A glutamate on a helix of the target, a LysR-family transcriptional regulator from Pseudomonadota, accepts hydrogen bonds from threonines of the starting nanobody. Around it lie another glutamate, several leucines and a set of basic side chains. All structures and outcomes described here come from computation, with no affinity having been measured.

The target sequence, possibly a single domain of the protein, is MECRHLRCLLAVAEELHFARAAERLHIEQSPLSRAIKELEADLGEQLFVHTSRSTRLTRAGKLFLEHVPRVSARTPASFVPRIWHGSNVTA

The nanobody starts as QVQLVESGGGLVQPGRSLRLSCAASGYDVSDGVLAWYRQAPGKQRELVASITILGTTNYADSVKGRFTISRDNGKNTVYLQMNSLKPEDTAVYYCNVDRDNYWGQGTQVTVSS

Folding the sequences together gives this model.
Amino acid sequence: MECRHLRCLLAVAEELHFARAAERLHIEQSPLSRAIKELEADLGEQLFVHTSRSTRLTRAGKLFLEHVPRVSARTPASFVPRIWHGSNVTA
Amino acid sequence: QVQLVESGGGLVQPGRSLRLSCAASGYDVSDGVLAWYRQAPGKQRELVASITILGTTNYADSVKGRFTISRDNGKNTVYLQMNSLKPEDTAVYYCNVDRDNYWGQGTQVTVSS
Repeated sequence: MECRHLRCLLAVAEELHFARAAERLHIEQSPLSRAIKELEADLGEQLFVHTSRSTRLTRAGKLFLEHVPRVSARTPASFVPRIWHGSNVTA
Repeated sequence: QVQLVESGGGLVQPGRSLRLSCAASGYDVSDGVLAWYRQAPGKQRELVASITILGTTNYADSVKGRFTISRDNGKNTVYLQMNSLKPEDTAVYYCNVDRDNYWGQGTQVTVSS
């Protein structure tokens, strides 16, 4: 599991809202959604449940987060989310 | 099935304190983002305070240092401690869980000038 996937996981868990999590990470929502889907595929478990109005953790998501080391909400200075160009943020 | 019941509002003098409570049923407060919003007459509803499932809090600039959001998972309740109240804090205060999905009916806070 890559550090990028962990940062994406924590941002979505914090916000329970993909657009807000993407803003926190300074990336577009589509790459964030893809990173979460990749993590879920690697684990063989869904970590989040999505509706048009709500994002929540699954039971597996809660259990996985209990075992993930908590990293400061700050991104390390060497990681620059600005390598993303401003692309349209489409839901 | 989700019900949110706010309490603790009232009429108080400037400088006094109130503690708002929001008891939830049909929703586990540990599962989502919890917030307090307020709406004064003729104004848009504004975020006052929020707390995430990871415990991160956020506050409107106008209330920082005076208000504190907290939750008690055992009582399935979210709180807003409001200290040093000012007349501009006069509003209906709404409990909100799961972002925009569930709202209480609101409790009036009036700070007399």

Numbering runs sequentially along each chain, without an antibody scheme. The glutamate is target Glu14, and its partners are binder Thr52 and Thr56 in CDR2, with Leu54 resting against it. Binder Asp31 in CDR1 pairs with target Lys62, and Arg99 in CDR3 with target Glu15. Every change is made in the binder and judged against the parent sequence, the best design so far.

In trial 1, D31Y+I51V+I53V leaves computed binding about level, so the parent sequence stays. Tyr31 trades the salt bridge to target Lys62 for packing against Leu57, Arg59 and Lys62, while the shorter Val53 only grazes Leu57. Position 51 has no steady contact either way. Gains and losses may cancel.

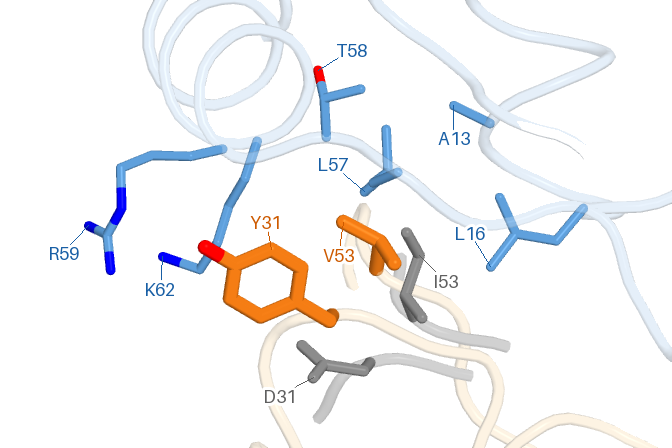
D31Y and I53V near target Leu57, Arg59 and Lys62, with old side chains gray, new ones orange and target residues blue. Throughout, dashed lines are the polar contacts of just the one model drawn; the discussion ignores those that don't recur across predictions.

Trial 2, L34M+I53V+D100E, gives a large predicted loss, and the binder can no longer be placed reliably. Of the replaced residues, only Ile53 had a steady contact, with target Leu57. Since Val53 was tolerated in trial 1, the contacts do not explain the result.

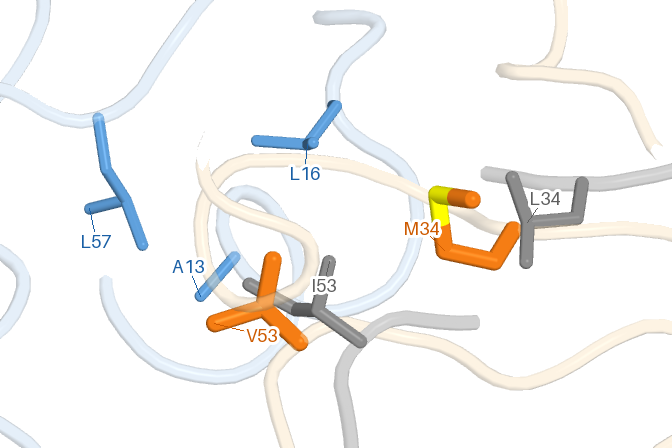
I53V and L34M, with target Ala13, Leu16 and Leu57.

L54A+T56E+R99N, in trial 3, is predicted to destabilize the complex severely, leaving no dependable binding mode. Binder Leu54 and Thr56 both met target Glu14, and Arg99 held Glu15 by its side chain and backbone. Removing that cation while adding an acid beside Glu14 plausibly creates repulsion.

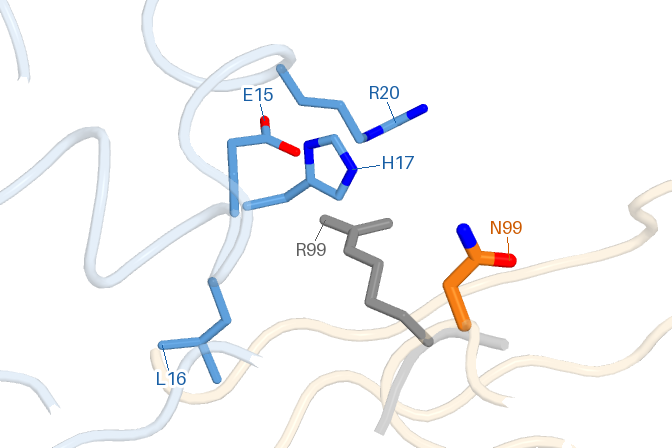
R99N laid onto the earlier design's pose, near target Glu15, His17 and Arg20.

With D31Y+V33I+G55A in trial 4, computed binding goes up, and this becomes the parent sequence. Tyr31 again lies against target Leu57, Arg59 and Lys62, whose long side chains can cradle a ring. The larger Ile33 reaches target Glu15 as well as Leu16. Ala55 has no steady contact, but neighboring Leu54 gains target Ala13. Fuller packing is a likely cause, though no single change can be credited.

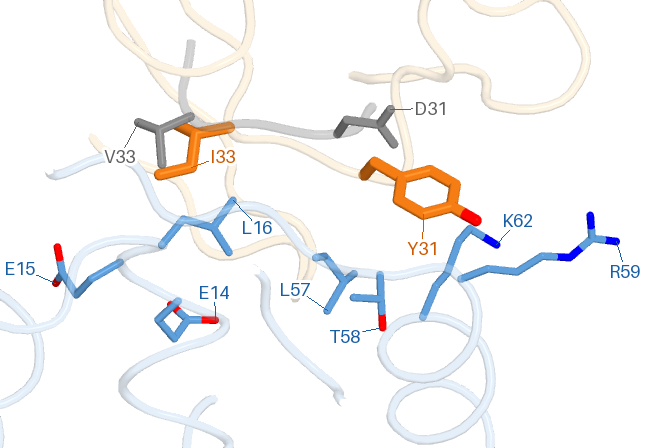
D31Y and V33I, with target Glu15, Leu16, Leu57, Arg59 and Lys62.

Trial 5 makes Y31W+A55Y, which is expected to be a weaker binder. Trp31 keeps the tyrosine's partners and adds target Thr58, but Tyr55 only brushes target Arg70, and binder Leu54 loses Ala13. The extra bulk may unseat CDR2.

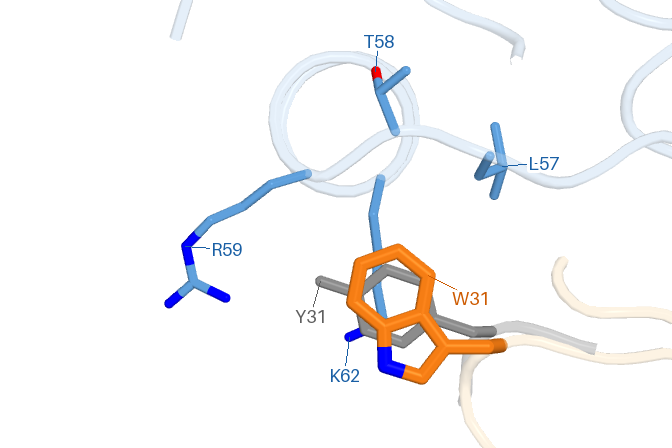
Y31W beside target Leu57, Thr58, Arg59 and Lys62.

In trial 6, I33E+L54Y+R99I sends computed binding sharply down, and the pose becomes uncertain. Glu33 puts an acid where isoleucine met target Glu15 and Leu16, while Ile99 cannot pair with Glu15. Tyrosine may also fit poorly where Leu54 touched target Leu10, Ala13 and Glu14.

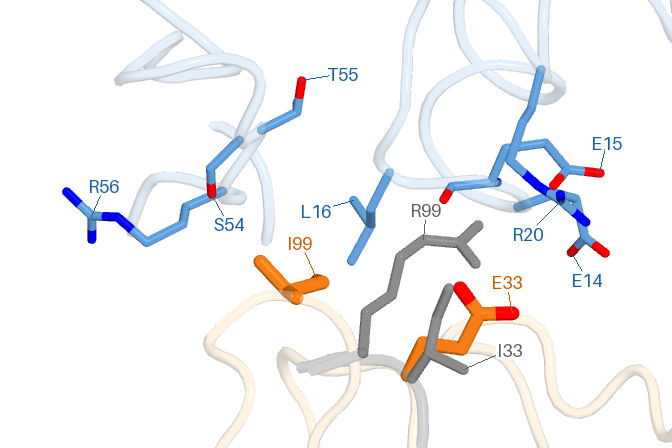
R99I and I33E laid onto the earlier design's pose, near target Glu14, Glu15, Leu16 and Arg20.

I51V+I53V, in trial 7, brings a predicted gain and is carried forward. Val51 still has no steady contact. Val53 sits against target Leu57, whereas this parent's Ile53 met Ala13, and binder Asp98 gains a salt bridge to target Arg56. The same pair was part of the neutral trial 1, so its value may depend on the surrounding residues.

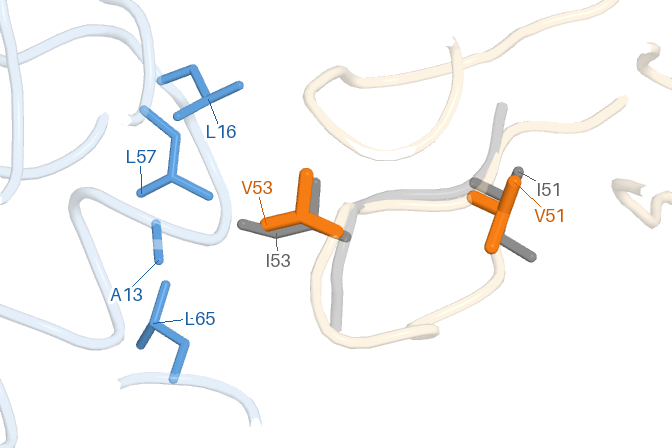
I53V and I51V, with target Ala13, Leu16, Leu57 and Leu65.

Trial 8, Y31D+V53I, restores starting residues and is predicted to destabilize the complex. Asp31 forms salt bridges to target Arg56 and Lys62, and Ile53 touches Ala13, Leu16 and Leu57. However, the ring's packing is gone, binder Ile33 loses target Leu16, and binder Leu54 loses target Leu10. The new charge pairs apparently do not repay this.

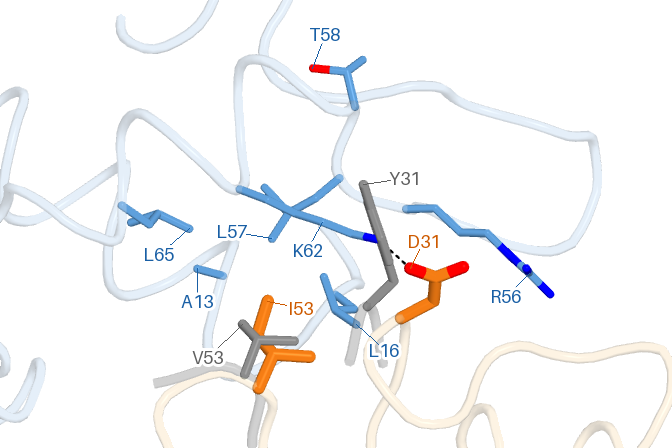
Y31D and V53I among target Leu16, Arg56, Leu57 and Lys62.

A large predicted loss follows Y31D+T52K in trial 9, with no trustworthy placement of the binder. Asp31 allowed a defined complex in trial 8, so suspicion falls on Lys52. Although opposite in charge to target Glu14, it is probably too long to replace the threonine's close hydrogen bond.

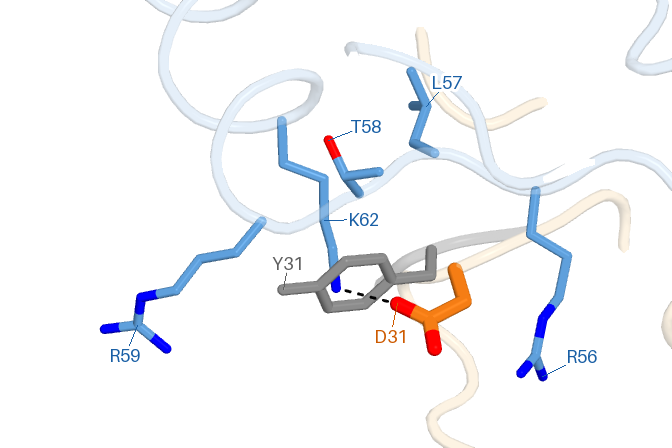
Y31D near target Arg56, Leu57, Arg59 and Lys62.

The Y27F+V53P+L54Y variant of trial 10 is expected to be a much weaker binder, and its position is unresolved. Binder Tyr27 had only skimmed target Arg56, but Val53 and Leu54 covered target Leu57, Leu10 and Ala13. A proline followed by a large ring could distort this part of CDR2.

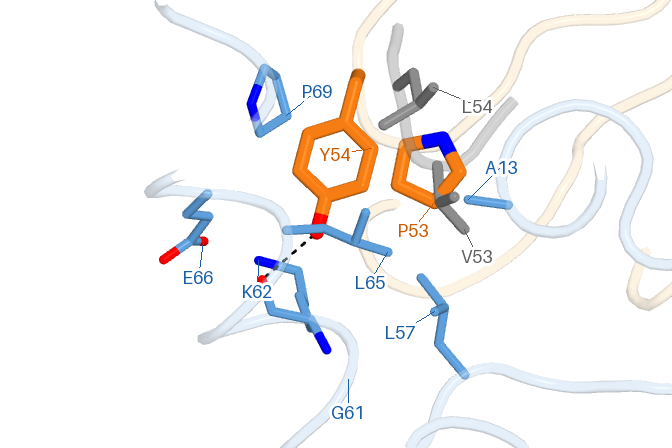
L54Y and V53P, with target Ala13, Leu57, Lys62 and Leu65.

In trial 11, T52K+R99H+Y102L is predicted to destabilize the complex greatly, again without a reliable pose. Tyr102 was marginal in this parent, whereas Thr52 and Arg99 engaged target Glu14 and Glu15. Histidine, shorter and mostly neutral, is unlikely to reproduce the arginine's salt bridge.

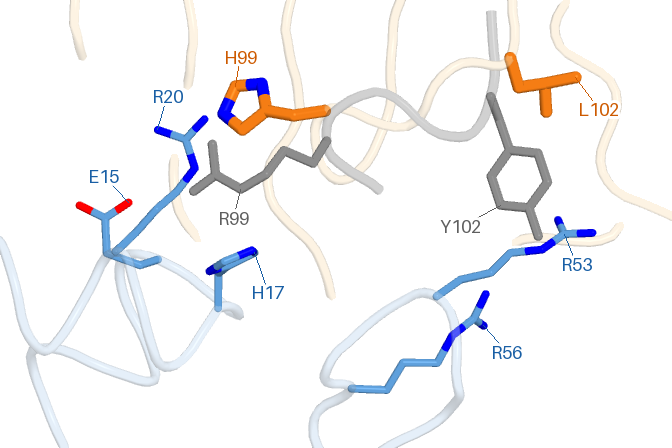
R99H and Y102L laid onto the earlier design's pose, near target Glu15, Arg20, Arg53 and Arg56.

Trial 12, L34M+D100E, is expected to give a stronger binder and supplies the new parent sequence. Asp100 had no steady contact, but the longer Glu100 hydrogen-bonds to target Ser54 and takes over from binder Asp98 in pairing with Arg56. Binder Arg99 also gains target His17. Met34 makes no steady contact, so the glutamate's reach is the likelier explanation, though it is not isolated. Both changes appeared in trial 2, which shows how much the background can matter.

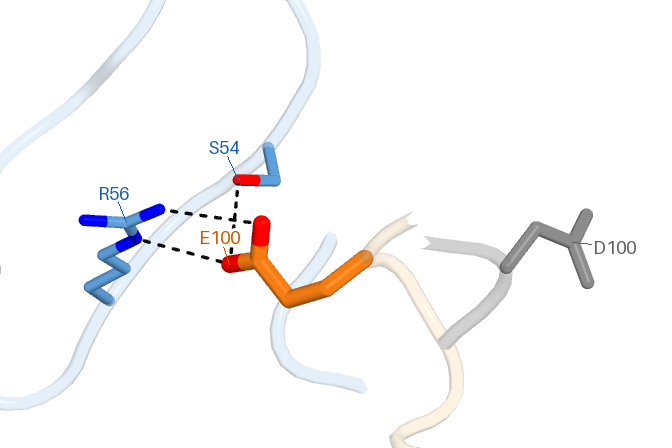
D100E beside target Ser54 and Arg56, with the old binder laid onto the new pose.

With L54I+R99L in trial 13, computed binding falls steeply. Ile54 keeps target Glu14 but leaves Leu10 and Ala13 for Leu65 and Arg70. Leu99 rests on target Arg56, giving up the bonds to Glu15, and binder Thr52 loses its hydrogen bond to Glu14. The weakened hold on both glutamates probably matters.

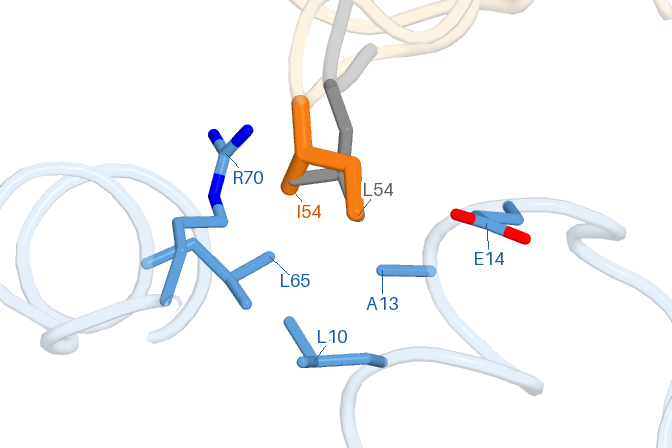
L54I among target Leu10, Ala13, Glu14, Leu65 and Arg70.

Y31M+T52K+T56K produces a large predicted loss in trial 14. Lys52 finds a salt bridge to target Glu15, but the threonine hydrogen bonds to Glu14 vanish, and both new lysines approach target Arg24. Met31 loses target Leu57, and binder Leu54 leaves Leu10 and Ala13. Positive charge seems a poor substitute for short hydroxyl side chains here.

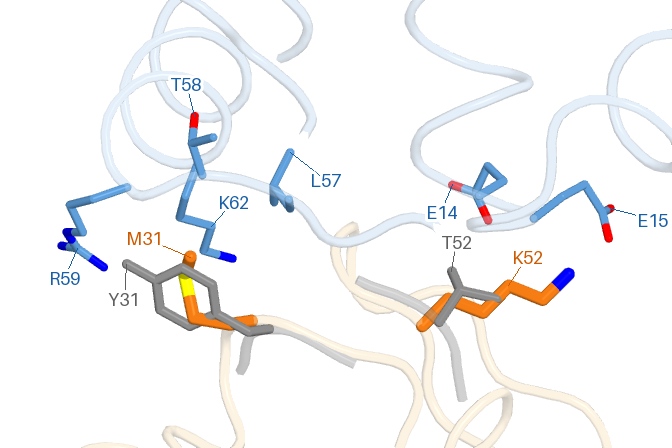
Y31M and T52K, with target Glu14, Glu15, Arg59 and Lys62.

In trial 15, Y31L+I33T is predicted to destabilize the complex heavily. Leu31 keeps target Leu57 and Lys62 but not Arg59, and the smaller, polar Thr33 scarcely reaches Leu16. Binder Arg99 also loses its salt bridge to Glu15. New bonds from binder Asp28 and Ser30 to Lys62 apparently cannot compensate.

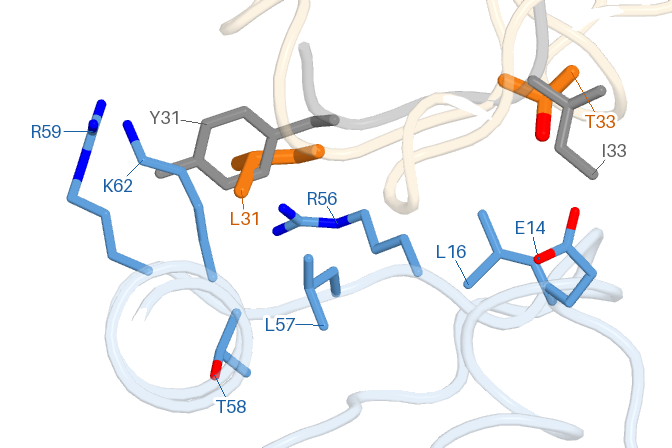
Y31L and I33T near target Glu14, Leu16, Leu57 and Lys62.

Trial 16, Y31E+I33D+T52Q, is expected to yield a far weaker binder, with no settled pose. The ring at 31 and the hydroxyl that bonded to target Glu14 are both removed. Asp33 would also set a negative charge against target Glu15 and nonpolar Leu16, a probable mismatch with each.

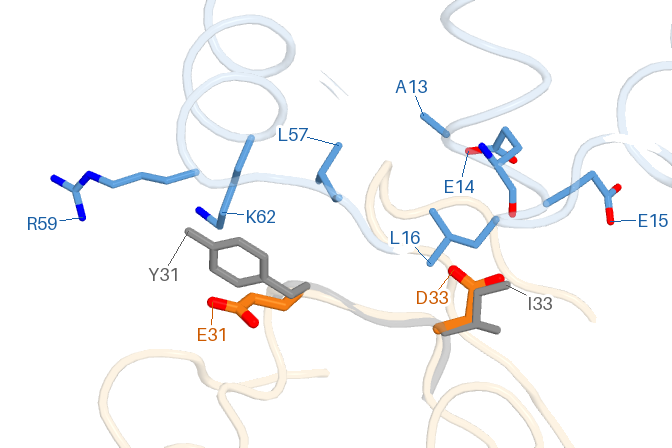
Y31E and I33D laid onto the earlier design's pose, near target Glu15, Leu16, Arg59 and Lys62.

Computed binding goes down with R99T+Y102I in trial 17. Thr99 touches target Leu16 and makes a backbone hydrogen bond to Ser54, but gives up Glu15, while Ile102 loses the tyrosine's hydrogen bond to target Arg56. Binder Asp98 now pairs with target Arg20, which may explain why this loss is milder than in the other trials replacing Arg99.

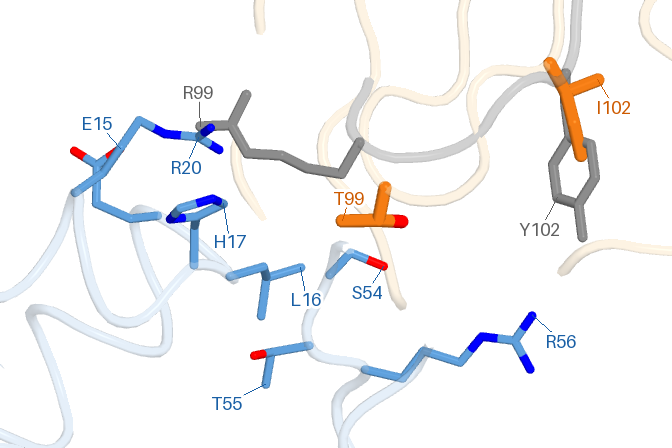
R99T and Y102I, with target Glu15, Leu16, Arg20, Ser54 and Arg56.

S30E+V53I+L54T, in trial 18, results in a large predicted loss. Glu30 gains a salt bridge to target Lys62, and Ile53 adds Leu16. Thr54 hydrogen-bonds to target Glu14 but abandons Leu10 and Ala13. The added polar bonds seem worth less than the leucine's nonpolar cover.

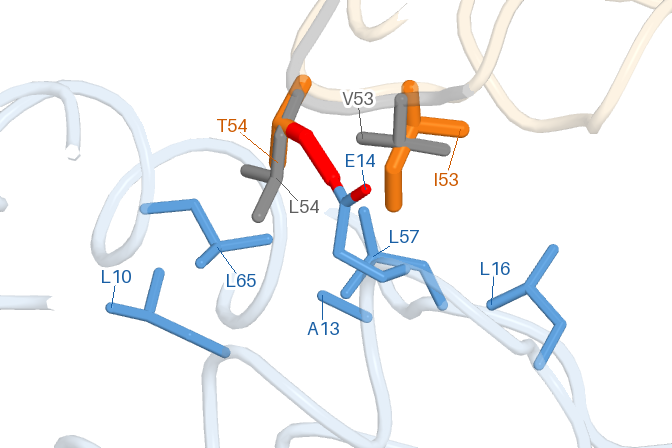
L54T and V53I among target Leu10, Ala13, Glu14 and Leu57.

The best design is that of trial 12, carrying D31Y+V33I+L34M+I51V+I53V+G55A+D100E. Its interface is modelled with confidence, and it is expected to be a much stronger binder than the start.

Its sequence is QVQLVESGGGLVQPGRSLRLSCAASGYDVSYGIMAWYRQAPGKQRELVASVTVLATTNYADSVKGRFTISRDNGKNTVYLQMNSLKPEDTAVYYCNVDRENYWGQGTQVTVSS

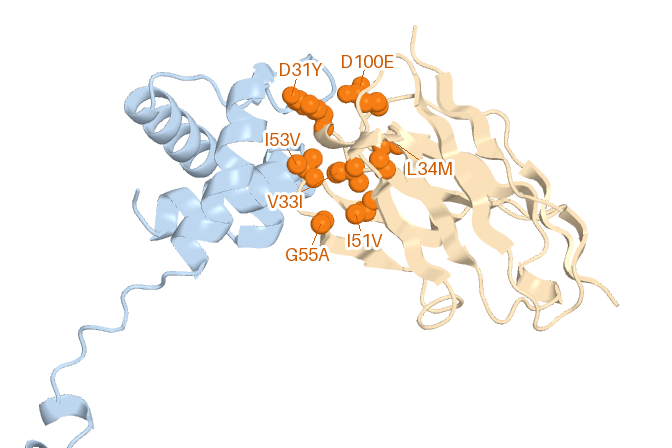
The whole final complex, with the target pale blue, the binder pale orange and side chains that differ from the start as orange spheres.

For this target, the predictions favor a binder that holds both glutamates and covers the nonpolar surface beside them. Threonines at binder positions 52 and 56 hydrogen-bond to target Glu14, and arginine at 99 engages Glu15 despite the nearby Arg20. Tyrosine at 31 lies across target Leu57, Arg59 and Lys62, with isoleucine at 33 against Leu16, valine at 53 against Leu57, and leucine at 54 over Leu10 and Ala13. Glutamate at 100 and tyrosine at 102 suit target Arg56.

The predictions disfavor acidic or polar residues at 33, lysine at 52, charges at 56, and every tested replacement of Leu54 or Arg99. Salt bridges gained at the cost of packing are also best avoided. Because all changes came in groups, these preferences remain inferences, and they may shift in another parent sequence.